The starting design is a 63-residue minibinder that lays its first helix across the target, the phosphohistidine phosphatase SixA from Ignavibacteria.

Target sequence: MNLYLVRHGAAEDKKPGGRDFDRELTEEGKKKMLTAAKGWKSVIPELDTLVSSPLARALQTAEIVRKEYGLKDEVIQDNRLSPGSRTEDIISLINEMPGDDVAIFGHEPDFSTHVSRLISNSGAEIDFKKGAVAKIVFHGRARLSAGTLEFLIPVKAFGA

Starting design: HMTEEERRLREEILELKYVIVDIKEDVEDAEEEGDPAGVEEAERRLEERQRELREARAKLAAA

Computed backbone of the complex, before any changes:
Amino acid sequence: MNLYLVRHGAAEDKKPGGRDFDRELTEEGKKKMLTAAKGWKSVIPELDTLVSSPLARALQTAEIVRKEYGLKDEVIQDNRLSPGSRTEDIISLINEMPGDDVAIFGHEPDFSTHVSRLISNSGAEIDFKKGAVAKIVFHGRARLSAGTLEFLIPVKAFGA
Amino acid sequence: HMTEEERRLREEILELKYVIVDIKEDVEDAEEEGDPAGVEEAERRLEERQRELREARAKLAAA
Repeated sequence: MNLYLVRHGAAEDKKPGGRDFDRELTEEGKKKMLTAAKGWKSVIPELDTLVSSPLARALQTAEIVRKEYGLKDEVIQDNRLSPGSRTEDIISLINEMPGDDVAIFGHEPDFSTHVSRLISNSGAEIDFKKGAVAKIVFHGRARLSAGTLEFLIPVKAFGA
Repeated sequence: HMTEEERRLREEILELKYVIVDIKEDVEDAEEEGDPAGVEEAERRLEERQRELREARAKLAAA
């Protein structure tokens, strides 16, 4: 199975009296994410299932990718990707999903932790930039320390 | 048994932590782009959120 971890793009600051849940991508963040998603097809030829944190900035990032890939199914929202996300819950989540190519959309510092624990039992330092995409490959079902990190690519690599 | 005020403060603290991570990266991005006005603006936002985080933690500790 191919797992793609996507950190949401650049988001607006929290407005006074506003909720973090409702923080949206900036216009520049949307533009950079679209440029990156257009470039992804050279290294991510197919996507089957998109699962997002329900927070607006993550869901907006997932919708940009869904539209660019022409996917008909809606983005699945799952609270296990919300801030405070745990790697064991991510494993359960992705093992429930149909298809071989699953993308999940979420947050730092959570996603650096997930990559580290999925590919190593000793730990790794990961710099997971906004809008970046990581690919982890599993032979069979996902489990701790069983993944191979094939790439982690920032949006800048796609001209964003 | 957590009070409503303690729950609100814990939620605020969690939100501020994630916002601060995003702003710290905004500072780094502006530095890499050579944008001193962008650095100053992002640093101002960072200081404001960090102050709010300290205040929320102090209120929770006093609860």

On that helix, binder Tyr18 nestles against target Pro83 and His107 through Asp110, while a row of acidic side chains meets target arginines and lysines. The second helix reaches target Asp13 through binder Arg45 and Arg49.

All structures here, and all gains or losses in binding, are computed rather than measured. Each mutant makes substitutions in the template, the best binder so far.

## Mutant 1

Glutamate 15 goes to arginine, valine 19 to threonine, aspartate 22 to tryptophan and glutamate 25 to glutamine. On the target, the original acids pair with Lys14 (from position 15), Arg23 (22) and Arg7 (22 and 25), and the valine touches Arg23.

Predicted affinity falls sharply, and no reliable pose emerges. Removing three acids probably suits this basic surface poorly.

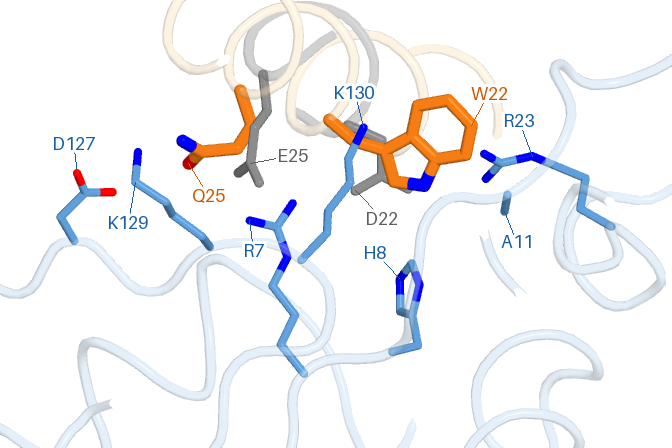
Aspartate 22 to tryptophan and glutamate 25 to glutamine near target Arg7 and Arg23, with old side chains gray, new ones orange and target residues blue. In every panel, a dashed line is a polar contact in that particular model; a bond that most other predictions lack is treated as absent in the text.

## Mutant 2

The substitutions are glutamate 15 to isoleucine, valine 21 to glutamate, aspartate 22 to asparagine and glutamate 33 to phenylalanine. The template's valine touches target Glu108, and its three acids pair with target Lys14, Arg7, Arg23 and Lys32.

By the model, this mutant is far less likely to bind, and its placement is uncertain. Lost salt bridges and a new acid facing target Glu108 could both contribute.

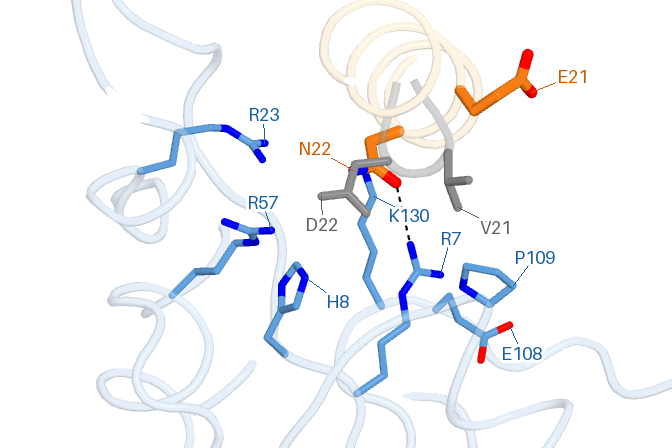
Aspartate 22 to asparagine and valine 21 to glutamate near target Arg23 and Glu108.

## Mutant 3

Aspartate 22 changes to threonine, glutamate 25 to glutamine, glutamate 32 to threonine and arginine 49 to methionine. Between them, the originals form salt bridges with target Arg7, Arg23, Lys156 and Asp13.

Predicted affinity falls steeply, leaving no dependable pose. Neutral replacements presumably cannot make up for so many charge pairs.

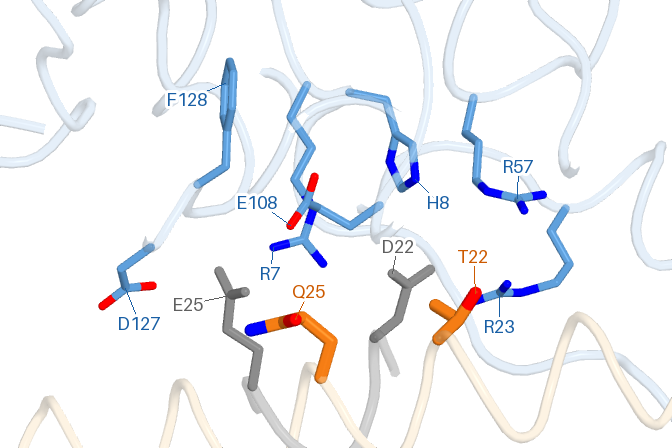
Aspartate 22 to threonine and glutamate 25 to glutamine near target Arg7 and Arg23.

## Mutant 4

Tyrosine 18 goes to phenylalanine and glutamate 25 to lysine. The tyrosine hydrogen-bonds to target Asp110 and the Gly84 backbone; the glutamate pairs with target Arg7.

The model finds binding much less likely and settles on no pose. Phenylalanine lacks the hydrogen-bonding hydroxyl, and lysine may repel target Arg7.

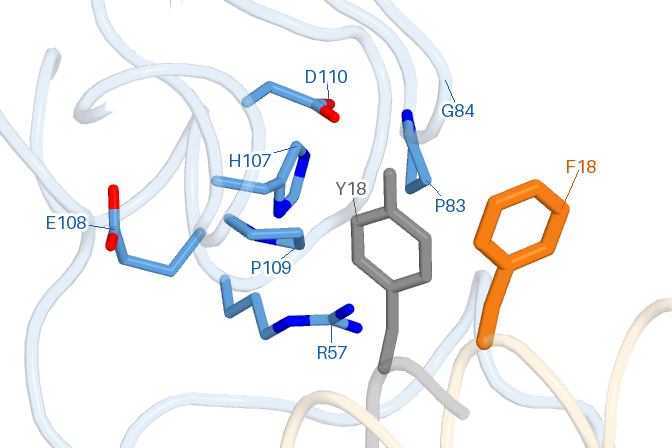
Tyrosine 18 to phenylalanine near target Gly84 and Asp110.

## Mutant 5

This mutant takes glutamate 15 to glutamine, tyrosine 18 to arginine, valine 19 to leucine and glutamate 25 to leucine. Their target partners include Lys14, Pro83, Arg23 and Arg7, respectively.

Predicted affinity falls a long way, with no trustworthy complex. One possible cause is that flexible arginine replaces the ring's packing poorly.

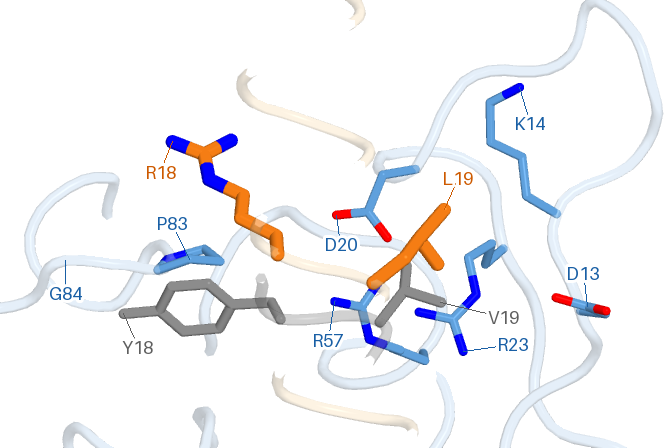
Tyrosine 18 to arginine and valine 19 to leucine near target Pro83 and Arg23.

## Mutant 6

Glutamate 15, paired with target Lys14, changes to tyrosine, and glutamate 25, paired with target Arg7, to proline.

Binding becomes far less likely by the model, and the pose is unresolved. Two salt bridges are removed, and proline, lacking a backbone amide hydrogen, may distort the helix.

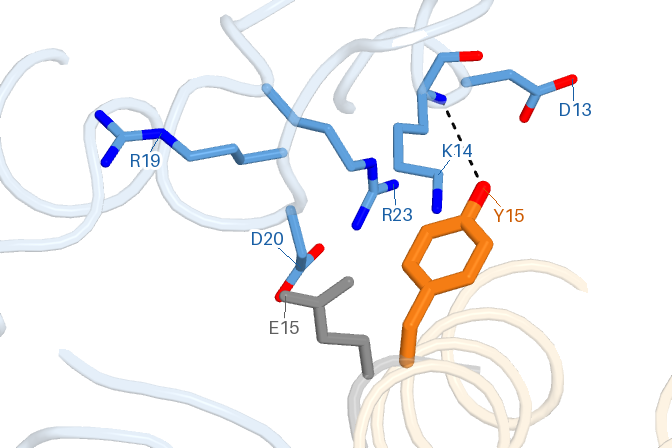
Glutamate 15 to tyrosine near target Lys14 and Asp20.

## Mutant 7

Glutamate 25 goes to arginine and glutamate 28 to proline. These acids pair with target Arg7 and Lys129, respectively.

A large fall in predicted affinity follows, without a clear pose. Charge repulsion and a disturbed helix are both plausible.

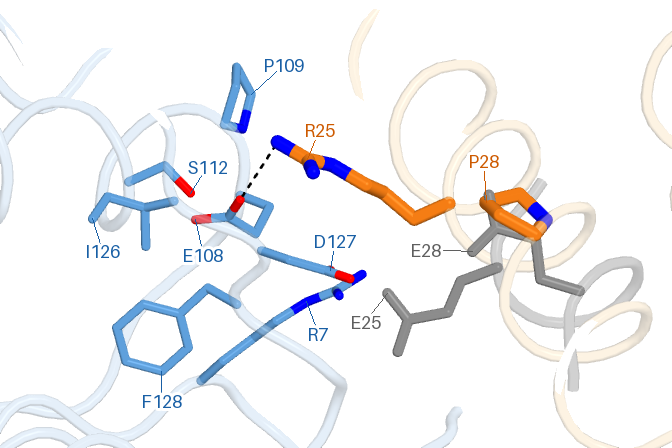
Glutamate 25 to arginine and glutamate 28 to proline near target Arg7 and Asp127.

## Mutant 8

Glutamate 25 changes to serine and valine 39 to leucine. The glutamate contacts target Arg7, Lys129 and Lys130; the valine, on the second helix, has no lasting target contact.

Predicted affinity rises, and this becomes the template. Binder Ser25 hydrogen-bonds to target Arg7 and rests against Lys130, while binder Glu28 loses target Lys129 and lies near the like-charged Asp127. A small polar residue may fit better at 25, although the leucine could help indirectly.

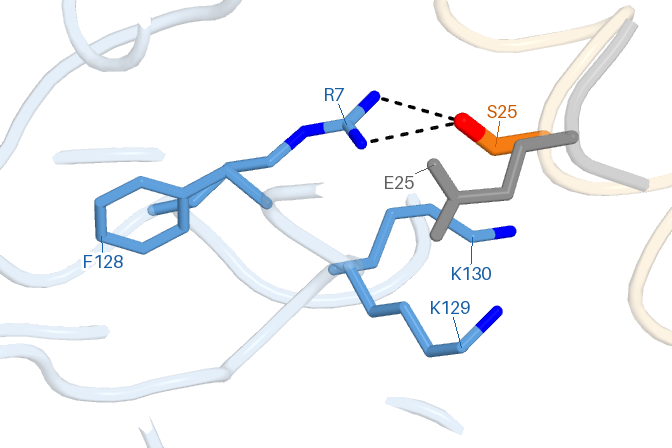
Glutamate 25 to serine near target Arg7 and Lys130.

## Mutant 9

Aspartate 22 goes to glutamate and serine 25 to valine. The aspartate now pairs with target Arg7, Arg23 and Arg57, and the serine hydrogen-bonds to Arg7.

This mutant is much less likely to bind, by the model, which cannot place it reliably. Charge is unchanged, so glutamate's extra length or the missing hydroxyl may be responsible.

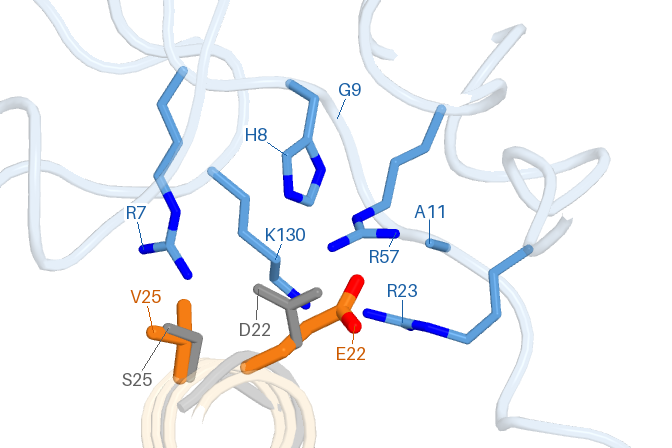
Aspartate 22 to glutamate and serine 25 to valine, laid onto the template's pose near target Arg7, Arg23 and Arg57.

## Mutant 10

Tyrosine 18, seated against target Pro83 and His107 through Asp110, changes to isoleucine. Aspartate 26, paired with target Lys130, changes to serine.

Predicted affinity falls heavily, and no convincing pose remains. The likely costs are the ring, its hydrogen bonds and a salt bridge.

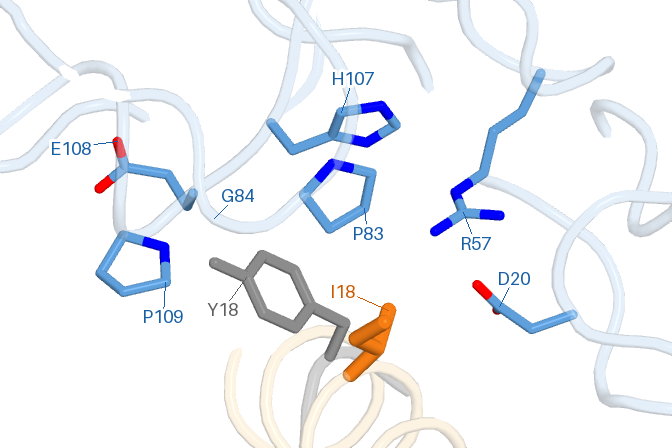
Tyrosine 18 to isoleucine near target Pro83 and His107.

## Mutant 11

Leucine 14 goes to phenylalanine, aspartate 29 to glutamate, and glutamates 33 and 48 to aspartate. Binder Asp29 pairs with target Lys130 and binder Glu33 with target Lys32; the other two make no persistent contact.

The model rates binding more likely, and all four substitutions enter the template. Phe14 meets target Pro83, Glu29 pairs with target Lys32 and Asp33 with target Lys156, while Asp48 still lacks a partner. Added packing and longer reach at 29 may explain the gain, though neither is isolated.

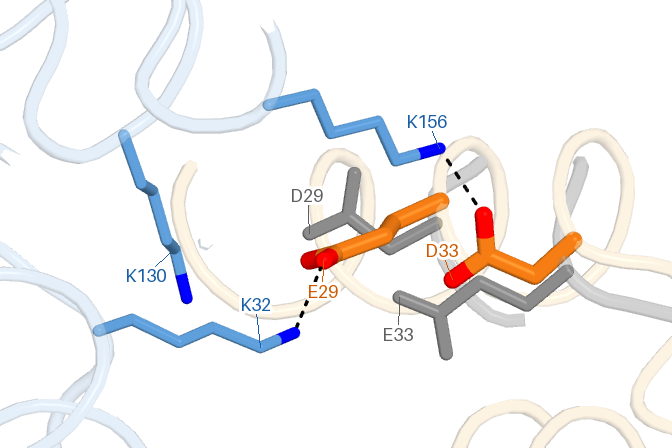
Aspartate 29 to glutamate and glutamate 33 to aspartate near target Lys32, Lys130 and Lys156.

## Mutant 12

Aspartate 33, paired with target Lys156, returns to glutamate, and arginine 45, touching target Asp13, changes to histidine.

Predicted affinity rises, and both substitutions are carried forward. Binder Glu33 regains target Lys32, His45 keeps the contact with target Asp13, and binder Val19 picks up target Asp20. The restored salt bridge may help, but its effect cannot be separated from the histidine's.

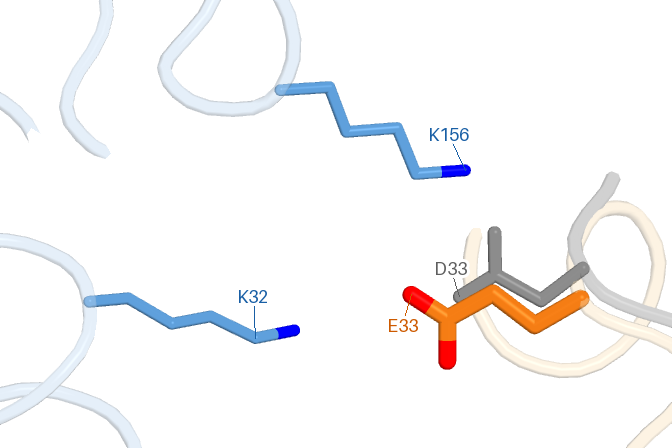
Aspartate 33 to glutamate near target Lys32 and Lys156.

## Mutant 13

Tyrosine 18 goes to methionine and serine 25 to aspartate. The tyrosine hydrogen-bonds to target Gly84 and Asp110, the serine to target Arg7.

By the model, binding is far less likely. Asp25 forms a salt bridge with target Arg7, but Met18 retains only target Pro83, suggesting that the tyrosine's lost contacts dominate.

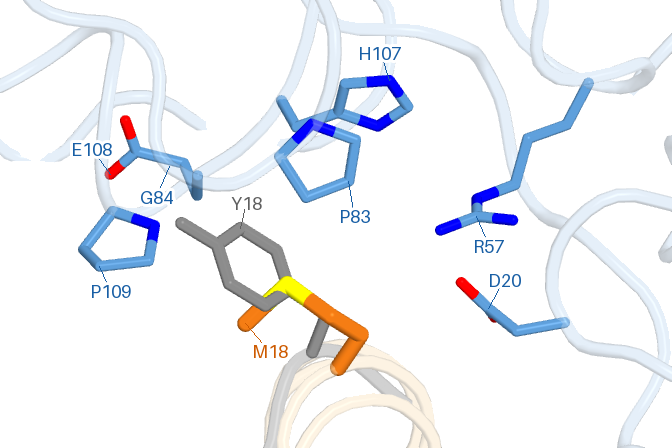
Tyrosine 18 to methionine near target Pro83 and Gly84.

## Mutant 14

Glutamate 15 changes to tryptophan and aspartate 22 to glutamine. In this template the glutamate contacts target Arg19 and Asp20, and the aspartate holds target Arg7, Arg23 and Arg57.

Predicted affinity falls sharply, with no settled pose. Neutral side chains probably serve these arginines poorly.

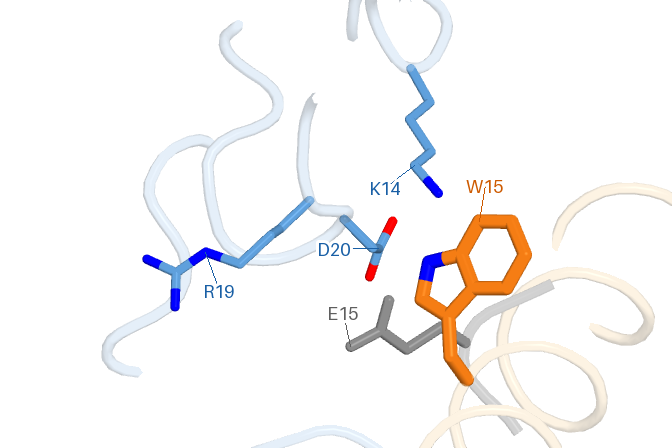
Glutamate 15 to tryptophan near target Arg19 and Asp20.

## Mutant 15

Tyrosine 18, hydrogen-bonded to target Gly84 and Asp110, goes to histidine, and serine 25, bonded to target Arg7, to aspartate.

The mutant is much less likely to bind, by the model. Asp25 pairs with target Arg7, but His18 touches only target Pro83, and binder Glu29 loses a salt bridge to target Lys130. Histidine seems too short to reproduce tyrosine's bonds, although the aspartate may share the blame.

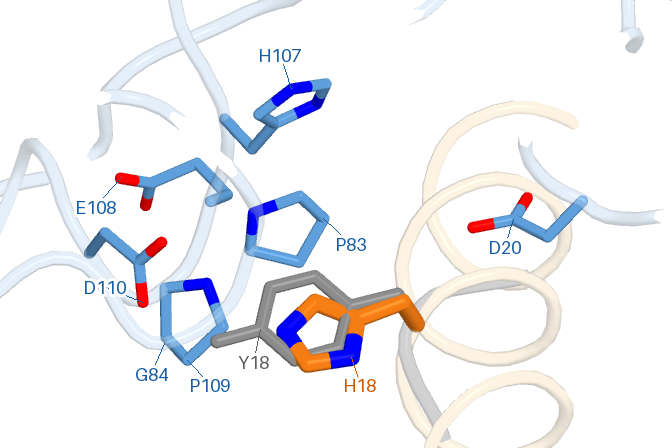
Tyrosine 18 to histidine near target Pro83 and Asp110.

## Mutant 16

Tyrosine 18 changes to glutamate and aspartate 22 to glutamine. The ring lies against target Glu108 and Asp110, among others, and the aspartate pairs with three target arginines.

Predicted affinity falls greatly, and the binder has no clear placement. The mutant plausibly puts an acid among acids while removing one from among bases.

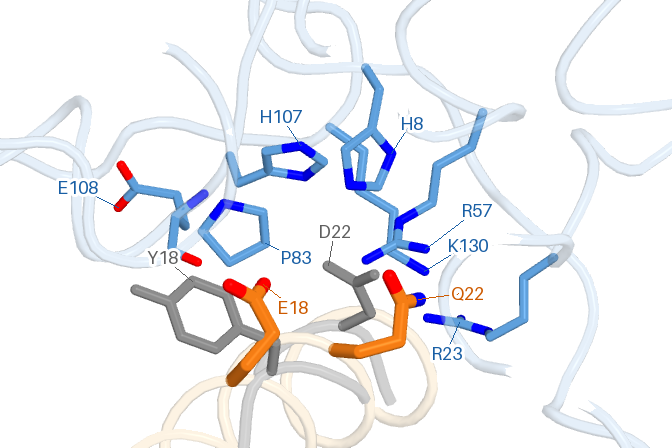
Tyrosine 18 to glutamate and aspartate 22 to glutamine near target Glu108 and Arg57.

## Mutant 17

Glutamate 29, bridging target Lys32 and Lys130, returns to aspartate, and histidine 45, touching target Asp13, to arginine.

Binding is less likely, by the model. Arg45 still touches target Asp13, but Asp29 holds neither lysine, which suggests that reach matters. Elsewhere, binder Glu15 trades target Arg19 for Lys14.

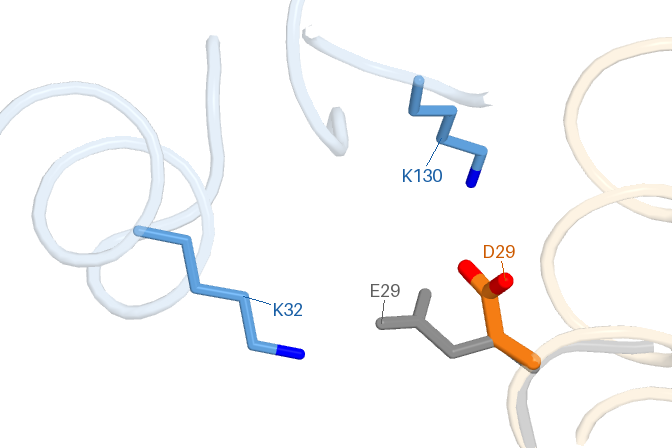
Glutamate 29 to aspartate near target Lys32 and Lys130.

## Mutant 18

Phenylalanine 14 reverts to leucine, serine 25 to glutamate, glutamate 29 to aspartate and leucine 39 to valine. On the target, the first touches Pro83, the second Arg7 and Lys130, the third Lys32 and Lys130, and the last nothing consistently.

Predicted affinity falls steeply. Binder Glu25 and Glu28 recover their original salt bridges, but Leu14 only grazes target Pro83 and Asp29 loses both partners. The recovered pairs apparently cannot offset what is given up.

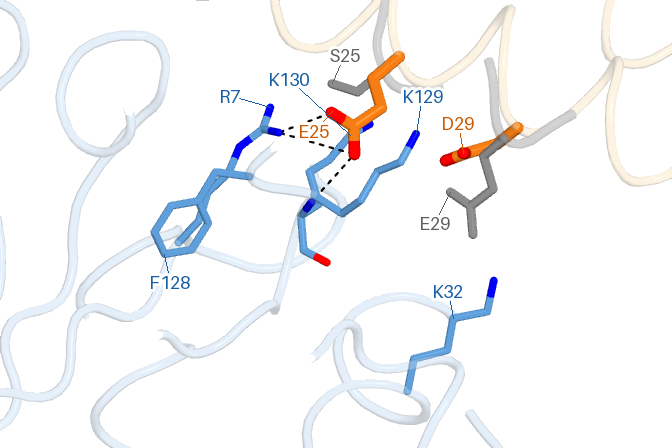
Serine 25 to glutamate and glutamate 29 to aspartate near target Arg7, Lys32 and Lys130.

## What this target wants

The best design overall is mutant 12: HMTEEERRLREEIFELKYVIVDIKSDVEEAEEEGDPAGLEEAERHLEDRQRELREARAKLAAA

It carries Phe14, Ser25, Glu29, Leu39, His45 and Asp48, with a confidently modelled interface and predicted affinity far above the start.

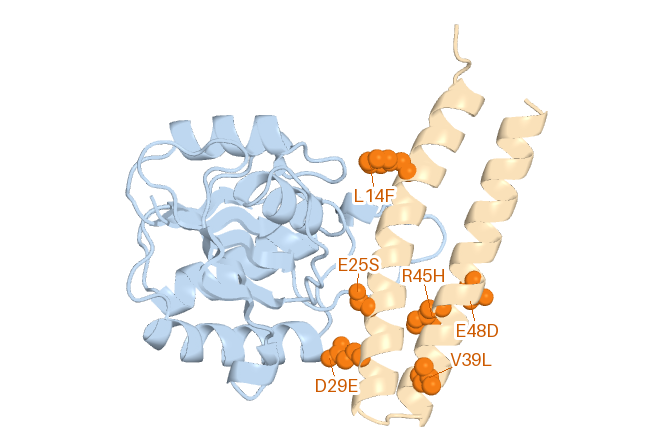
The final complex, with the target pale blue, the binder pale orange and side chains that differ from the start as orange spheres.

The predictions favor two binder anchors: tyrosine at 18, for packing and hydrogen bonds to target Gly84 and Asp110, and aspartate at 22, among target Arg7, Arg23 and Arg57. Every mutant replacing either fares far worse, though always with other substitutions present.

Around these, they favor an aromatic residue at 14 against target Pro83, a small polar serine at 25 beside target Arg7, and acids at 15, 26, 29 and 33 facing target Arg19, Lys130 and Lys32, with glutamate's reach at 29 and 33. They argue against stripping several acids at once, placing a positive charge at 25, or putting proline in the contact helix.